Substitutions in a minibinder directed at DinB

A tryptophan projecting from a helix marks the binding site on the target, the damage-inducible protein DinB from Actinomycetota. The site also includes other aromatic side chains and a run of acidic residues. The starting binder was a helical miniprotein of 84 residues. All structures and outcomes described here came from computational prediction and assessment of the interface, and none was measured.

Target sequence: MCYTTRVTISIQHALRHLDWAEQKFFALLEAMPEQYLASHYGNPEWPVAVIAQHIVSGAGWYEFCLTGVFPEEPVVPTSSADFGTLRNDLAKRNAVLHAQADLEDELLTVSYEDDEFTVWRSILLSQAVQHSVEHRAQIACALEANGYQEIDLEELDAWAFARATGL

Starting binder: GLREDFAEFEARIGGMSPDRIAMELIRLLRLASKRSSDPAVQERSKALRKIFIQFMMGSSQRIQAELKSQVRESIALIRRVLAE

Structure prediction before any mutation:
Amino acid sequence: MCYTTRVTISIQHALRHLDWAEQKFFALLEAMPEQYLASHYGNPEWPVAVIAQHIVSGAGWYEFCLTGVFPEEPVVPTSSADFGTLRNDLAKRNAVLHAQADLEDELLTVSYEDDEFTVWRSILLSQAVQHSVEHRAQIACALEANGYQEIDLEELDAWAFARATGL
Amino acid sequence: GLREDFAEFEARIGGMSPDRIAMELIRLLRLASKRSSDPAVQERSKALRKIFIQFMMGSSQRIQAELKSQVRESIALIRRVLAE
């Protein structure tokens, strides 16, 4: 086996940014007046509360794909405090992602029910970041459409992260 | 069995997340496939699993709508199997 010693860019800063942004975003949702939990944008079955639960459920799915262990299903918020519960659940999921990022890349085989599929570890980690970004934007848009404009996504982006952490 | 499990599902669906609804229906369609040899049951089971995996891997609004449609079709099919 041929070994190299060169240093390359890792996904760790992206995962640190993910952690930081999600913690702030869910704290903002916890502070949100409860009247906005049912806000939606064109799909009443997909209100903000359900989308927030899905962000955490999706992180749990990536954990399952990476480790074979399915975490407990996250709550669908019915009160502002439930966003705090989701925020804590996310921290647990993201700790798993960080541990996985220290491993060599690998083509994983995932078995779910009668189906099997393959996916690279690196692709799962990248998708975990993308999935969260897309759904946080979806929530912010639904809130704005319903008159709640206190969530500023620019305060959560990579530039804000770099400033906040001295990168 | 299927009848009892589906009745419980229907009684509780209003409190389930979309993720949970899909997972429960995947299990129920597996039970339906043991009860019915209709190829539509196997086809529906495969389609729901495929769209659910896509939904969990990276859900767009299109994938969300497709999942909703396939959930509805799965419920209808299980009802038909139980009516036979």
């Amino acid at each position: 086996m041929c070994y190299t010693t060169r240093v390359t860019i890792s996904i760790q800063h992206a995962l640190r940014h993910l952690d930081w942004a999600e913690q702030k975003f869910f704290a903002l949702l916890e502070a949100m007046p409860e009247q906005y939990l049912a806000s939606h944008y064109g799909n009443p079955e997909w209100p903000v509360a359900v989308i927030a639960q899905h962000i955490v459920s999706g992180a749990g799915w990536y954990e399952f794909c990476l480790t074979g262990v399915f975490p407990e299903e996250p709550v669908v918020p019915t009160s502002s405090a439930d966003f705090g519960t989701l925020r804590n659940d996310l921290a647990k999921r993201n700790a798993v992602l960080h541990a996985q990022a220290d491993l060599e890349d690998e083509l994983l085989t995932v078995s779910y029910e009668d189906d099997e599929f393959t996916v690279w570890r690196s692709i799962l980690l990248s998708q975990a970041v993308q999935h969260s970004v897309e759904h946080r934007a979806q929530i912010a848009c639904a809130l704005e459409a319903n008159g709640y404009q206190e969530i500023d996504l620019e305060e959560l982006d990579a530039w804000a992260f770099a400033r906040a952490t001295g990168l | 069995g299927l009848r009892e499990d589906f009745a419980e599902f229907e009684a509780r669906i209003g409190g389930m997340s979309p993720d949970r609804i899909a997972m429960e229906l995947i299990r129920l369609l597996r039970l339906a496939s043991k009860r019915s040899s209709d190829p539509a049951v196997q086809e529906r089971s495969k389609a729901l699993r495929k769209i659910f995996i896509q939904f969990m891997m990276g859900s767009s609004q299109r994938i969300q709508a497709e999942l909703k449609s396939q959930v509805r079709e799965s419920i209808a099919l299980i009802r038909r199997v139980l009516a036979e």

In the starting model, binder helix 3 laid Ile53, Met56 and Met57 against that tryptophan, target Trp61. Helix 2 faced target Phe70, Glu73, Glu113 and Asp114, while helix 4 reached target Glu45 and Trp46. Each mutant was made from, and compared with, the best binder up to that point, called the working design.

(1) R30K, in helix 2, was predicted to be advantageous. Binder Arg30 had formed salt bridges with target Glu113 and Asp114, whereas the lysine, also positive but shorter, only grazed them. Elsewhere, binder Ser59 came to rest against target His135. Losing salt bridges does not readily explain a gain, so the cause remained unclear. R30K was carried forward.

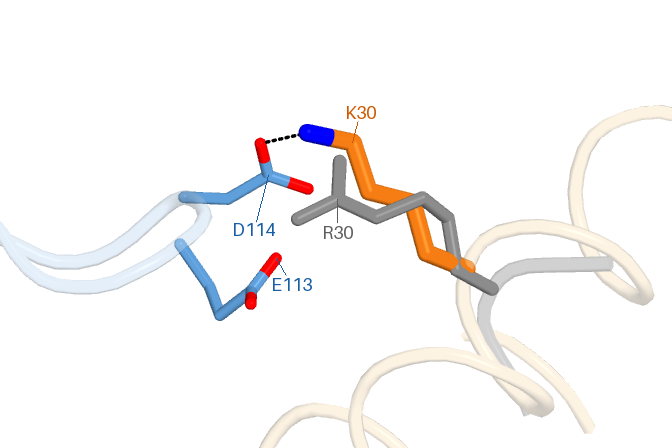
R30K beside target Glu113 and Asp114, with the old side chain in gray, the new one in orange and target residues in blue. Only one of the repeated predictions is pictured each time, with dashes for its possible hydrogen bonds; the discussion ignores those that don't recur across predictions.

(2) Together, S17Y, M57S and Q64D were predicted to be severely damaging. Binder Ser17, in a loop, had hydrogen-bonded to target Glu73, while binder Met57 and Gln64 had lain against target Trp61 and Trp46, respectively. The mutant could not be placed on the target with confidence. Crowding in the loop or poorer cover of the tryptophans may have been responsible, but the three effects could not be separated.

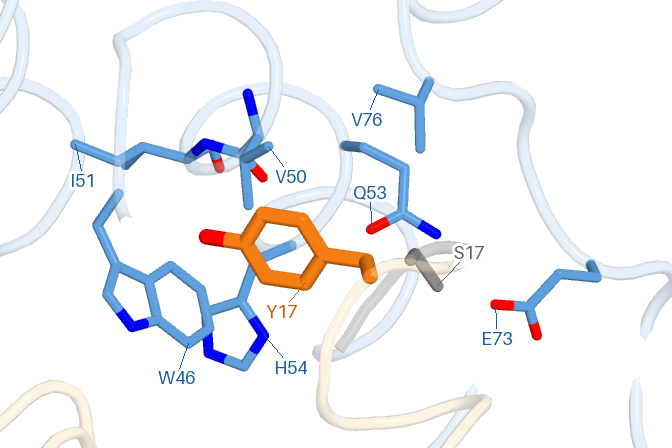
S17Y, overlaid on the working design's pose, near target Trp46, Val50, Gln53, His54 and Glu73.

(3) The helix 4 pair Q64F and R72K was predicted to be tolerated, with essentially no change. Binder Phe64 kept the glutamine's contact with target Trp46 and also reached Glu45, while Lys72 lost the arginine's marginal contact with that glutamate. The backbone of binder Met57 gained a hydrogen bond to target Tyr62. These added contacts brought no net benefit, and the pair was not kept.

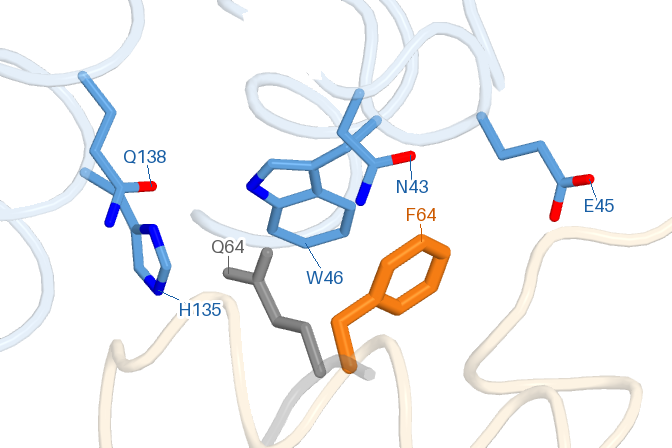
Q64F with target Asn43, Glu45, Trp46, His135 and Gln138.

(4) For M23Y, in helix 2, the predicted effect was damaging. Both methionine and tyrosine lay against target Phe70, so the ring found no new partner. Binder Ser59 traded its contact with target His135 for a hydrogen bond to His54, and the binder's Met57 backbone bonded to target Tyr62. A rigid ring may have suited this spot less well than a flexible chain. Met23 stayed.

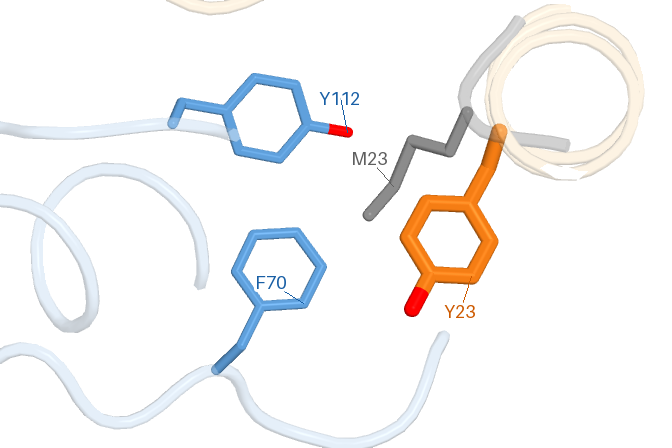
M23Y beside target Phe70 and Tyr112.

(5) A mutant carrying R20K and E66A was predicted to be advantageous. In helix 2, binder Lys20 leaned on target Glu73 as the arginine had, and position 66 in helix 4 had no lasting target contact before or after. Binder Met23 now also touched Glu73, although binder Asp19 brought a like charge close to it. The gain could not be assigned to either substitution, and both entered the working design.

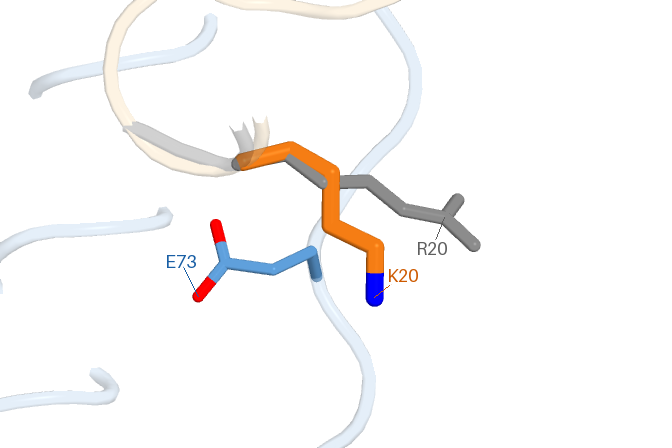
R20K next to target Glu73.

(6) M23R was predicted to be damaging. Binder Met23 had rested against target Phe70 and Glu73, and the arginine kept the first contact while turning the second into a salt bridge. Charged groups must shed water to pair, so in this background the bridge may not have repaid its cost. The working design was unchanged.

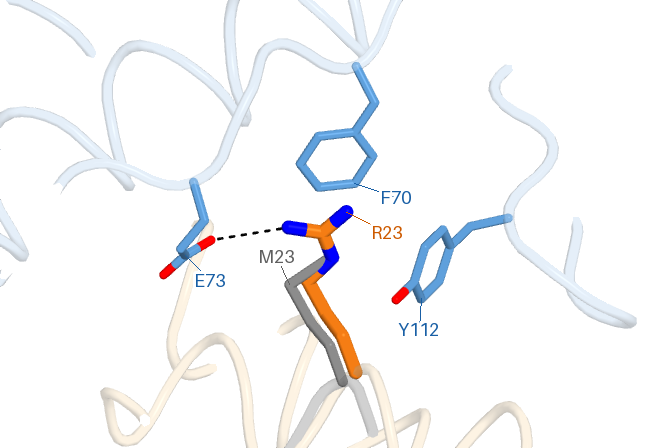
M23R with target Phe70, Glu73 and Tyr112.

(7) Combining S37G with M56L gave a mutant in which the predicted effect was strongly damaging. In helix 3, binder Leu56 retained the contact with target Trp61 and the backbone hydrogen bond to Tyr62, but lacked the methionine's contact with His54. Binder Met57 also left target Trp61 and Met23 left Glu73, while binder Arg49 met target Glu113. Position 37 had no stable target contact, though glycine could have loosened its loop. Neither substitution could be singled out, and the pair was dropped.

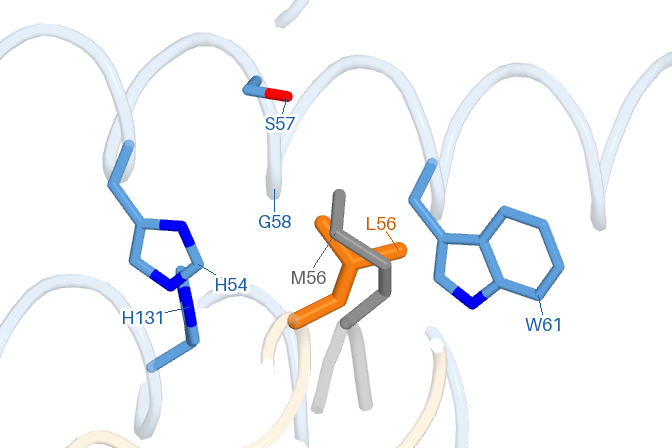
M56L among target His54, Ser57, Gly58, Trp61 and His131.

(8) The loop substitution S17V was predicted to be damaging. In the working design, binder Ser17 lay against target Gln53, whereas the valine turned to target Val50 and Val76. Among other shifts, binder Pro18 lost its own contact with Val50, and Met23 parted from target Glu73. The branched, nonpolar side chain may have displaced the start of helix 2, a place where serine often serves as a cap. Ser17 was retained.

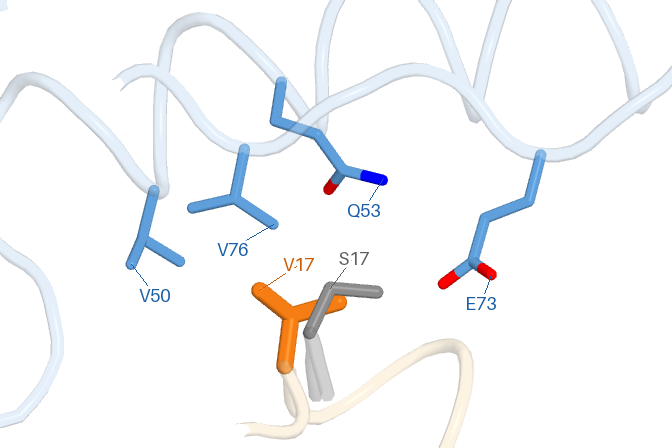
S17V with target Val50, Gln53, Glu73 and Val76.

(9) In helix 3, I53L was predicted to be damaging. Binder Ile53 had touched target Trp61, Asp115 and Phe117, but leucine reached only Trp61, and binder Ser59 slipped away from target His135. Because the two side chains are isomers, the loss pointed to shape: isoleucine branches nearer the backbone and apparently spanned the gap between the target's helix and strand better. Ile53 remained.

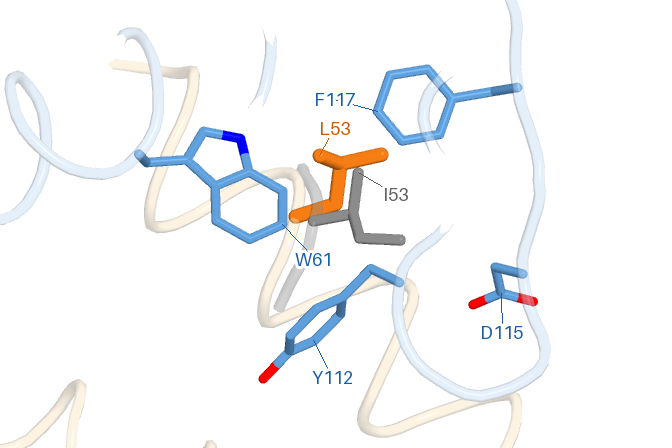
I53L among target Trp61, Tyr112, Asp115 and Phe117.

(10) The triple substitution K20R, K34E and I53L had a damaging predicted effect. Binder Arg20 formed a salt bridge with target Glu73, and position 34 made no consistent target contact with either charge. Leu53 again lost target Asp115 and Phe117. Binder Ser17 and Gln64 gained hydrogen bonds, but Lys30 lost a salt bridge to target Glu113 that had appeared in the working design. Given the previous mutant, I53L alone could have accounted for the decline. None of the three was kept.

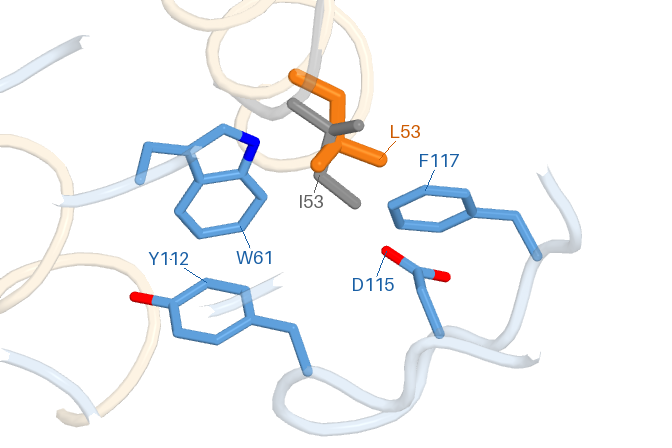
I53L in the triple mutant, with target Trp61, Tyr112, Asp115 and Phe117.

(11) Introduced together, M23R, M56L and L67F were predicted to be advantageous. Binder Arg23 kept target Phe70, formed a salt bridge with Glu73 and, unlike in mutant 6, also reached Tyr112. Leu56 held target Trp61 but gave up His54 and the backbone bond to Tyr62. Along the binder, Ser17 hydrogen-bonded to target Glu73, Asp19 no longer sat close to that like charge, and Arg27 met target Glu113. Binder Lys30 lay against target Asp114 but lost its salt bridges there and at Glu113. Position 67, in helix 4, had no stable target contact. Since M23R alone and M56L with S37G had fared poorly, Phe67 may have altered how the binder's helices sat together, but it was never tested alone. All three were carried forward.

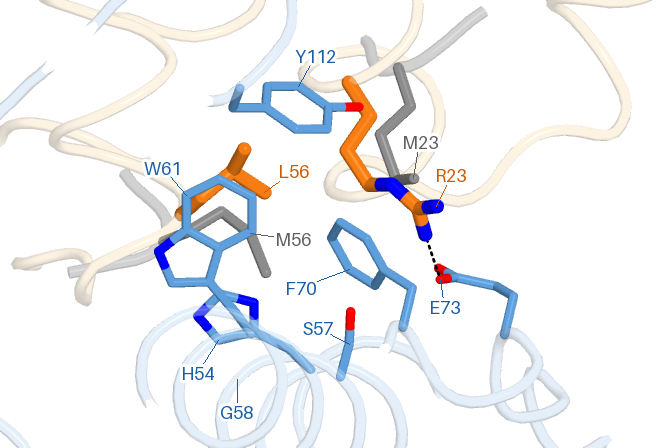
M56L and M23R with target His54, Trp61, Phe70, Glu73 and Tyr112.

(12) Q42R, in helix 3, was predicted to be tolerated, making no appreciable difference. Neither glutamine nor arginine engaged the target in a lasting way, so the added positive charge apparently found no partner there. The substitution was not adopted.

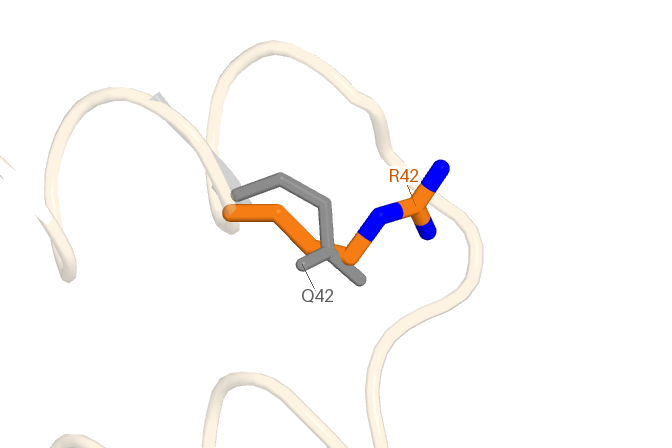
Q42R, with no target residue near enough to be drawn.

(13) Paired, L56F and A65R were predicted to be highly damaging. Where binder Leu56 had touched only target Trp61, phenylalanine also contacted His54, Ser57, Gly58 and Tyr62, and its backbone bonded to target Tyr62 and Gln127. Binder Arg65, in helix 4, merely brushed target Gly42 and Asn43. Despite further gains elsewhere, binder Arg23 and Ile26 lost target Tyr112, and Arg27 lost Glu113. The larger ring may have won local contacts at the expense of helix 2, although a cost from Arg65 could not be excluded. Both were discarded.

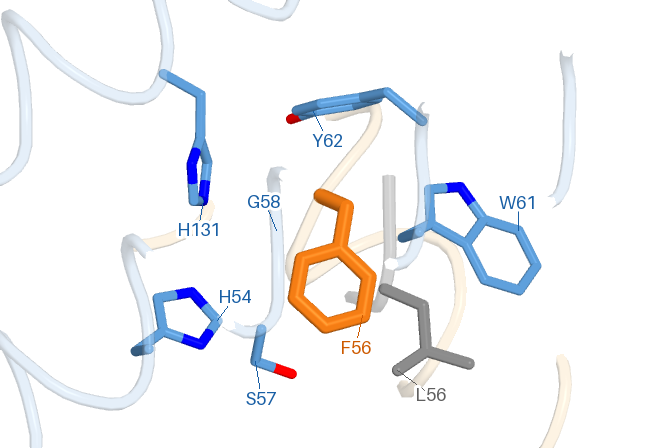
L56F among target His54, Ser57, Gly58, Trp61, Tyr62 and His131.

(14) The charge reversal K34E, in helix 2, was predicted to be severely damaging. In this working design, unlike the parent of mutant 10, binder Lys34 formed a salt bridge with target Asp114. With glutamate there, no reliable binding arrangement emerged. Attraction had probably become repulsion beside the target's acidic run of Glu113, Asp114 and Asp115. Lys34 was kept.

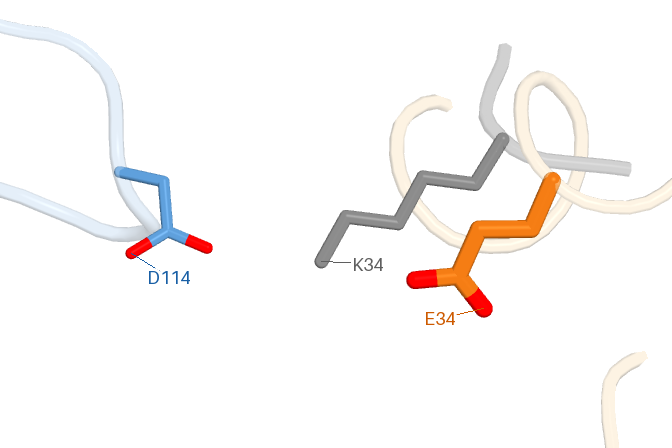
K34E, overlaid on the working design's pose, beside target Asp114.

(15) For S59G, in the loop after helix 3, the predicted effect was strongly damaging. Binder Ser59 had hydrogen-bonded to target His54 and, through its backbone, to His135, whereas the mutant's position on the target was uncertain. Glycine lacks the hydroxyl and makes the backbone more flexible, and either change could have released the loop from the histidines. The serine stayed.

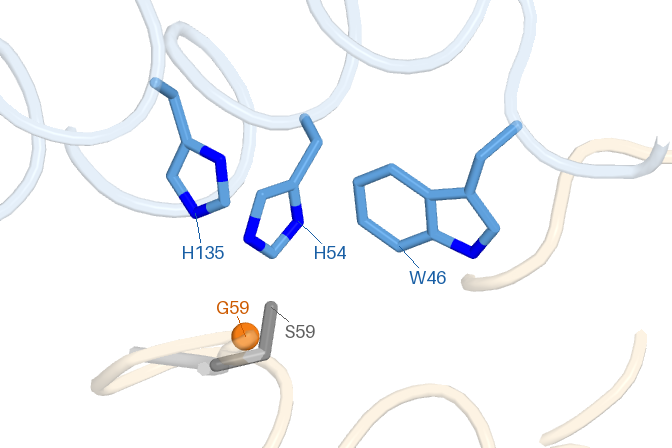
S59G, overlaid on the working design's pose, near target Trp46, His54 and His135.

(16) Q42R combined with S45A was predicted to be advantageous. Neither helix 3 position made a lasting target contact before or after. However, binder Lys30 exchanged a salt bridge with target Asp115 for bridges with Glu113 and Asp114. As Q42R alone had been neutral, the gain probably required S45A, by itself or with the arginine. Alanine favors helices more than serine does and may have steadied the fold. Both substitutions were kept.

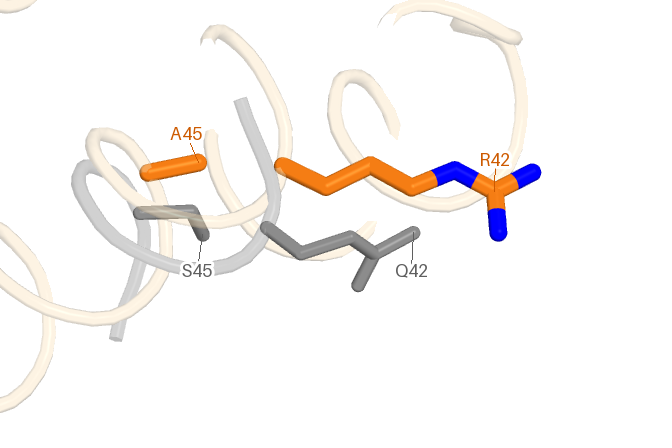
Q42R and S45A, with no target residue near enough to be drawn.

Mutant 16 was the best design overall. It carried R20K, M23R, R30K, Q42R, S45A, M56L, E66A and L67F, had a confidently modelled interface, and was predicted to be far better than the starting binder.

Final binder: GLREDFAEFEARIGGMSPDKIARELIRLLKLASKRSSDPAVRERAKALRKIFIQFLMGSSQRIQAAFKSQVRESIALIRRVLAE

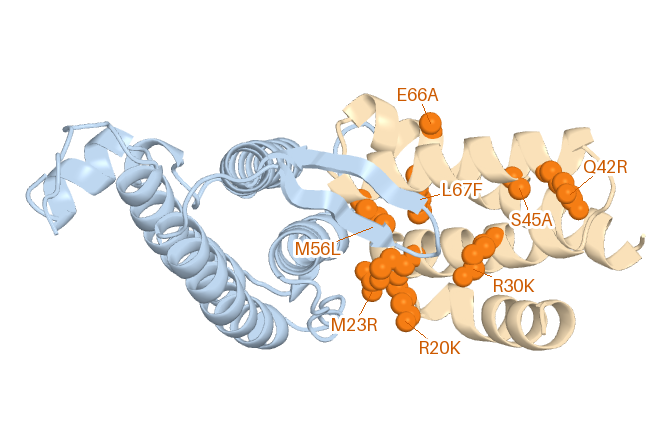
The whole final complex, with the target in pale blue, the binder in pale orange and side chains that differ from the start as orange spheres.

Against this target, the predictions favored a closely fitted nonpolar face over target Trp61, formed by binder Ile53, Leu56 and Met57. Binder Pro18, Phe55 and Gln64 covered target Trp46. Flexible, positive side chains suited the acidic patches: binder Lys30, Lys34 and Arg49 faced target Glu113 to Asp115, and binder Lys20 and Arg23 faced target Glu73. Arg23 and Leu56 were favored only in the combination that included Phe67. Small hydrogen-bonding serines were preferred at binder loop positions 17 and 59.

The predictions disfavored a negative charge at binder position 34, glycine at 59, leucine at 53, valine at 17 and tyrosine at 23, and possibly an aromatic ring at 56. Extra contacts or salt bridges were not enough on their own, and positions away from the interface appeared to influence how well the contacting residues fitted.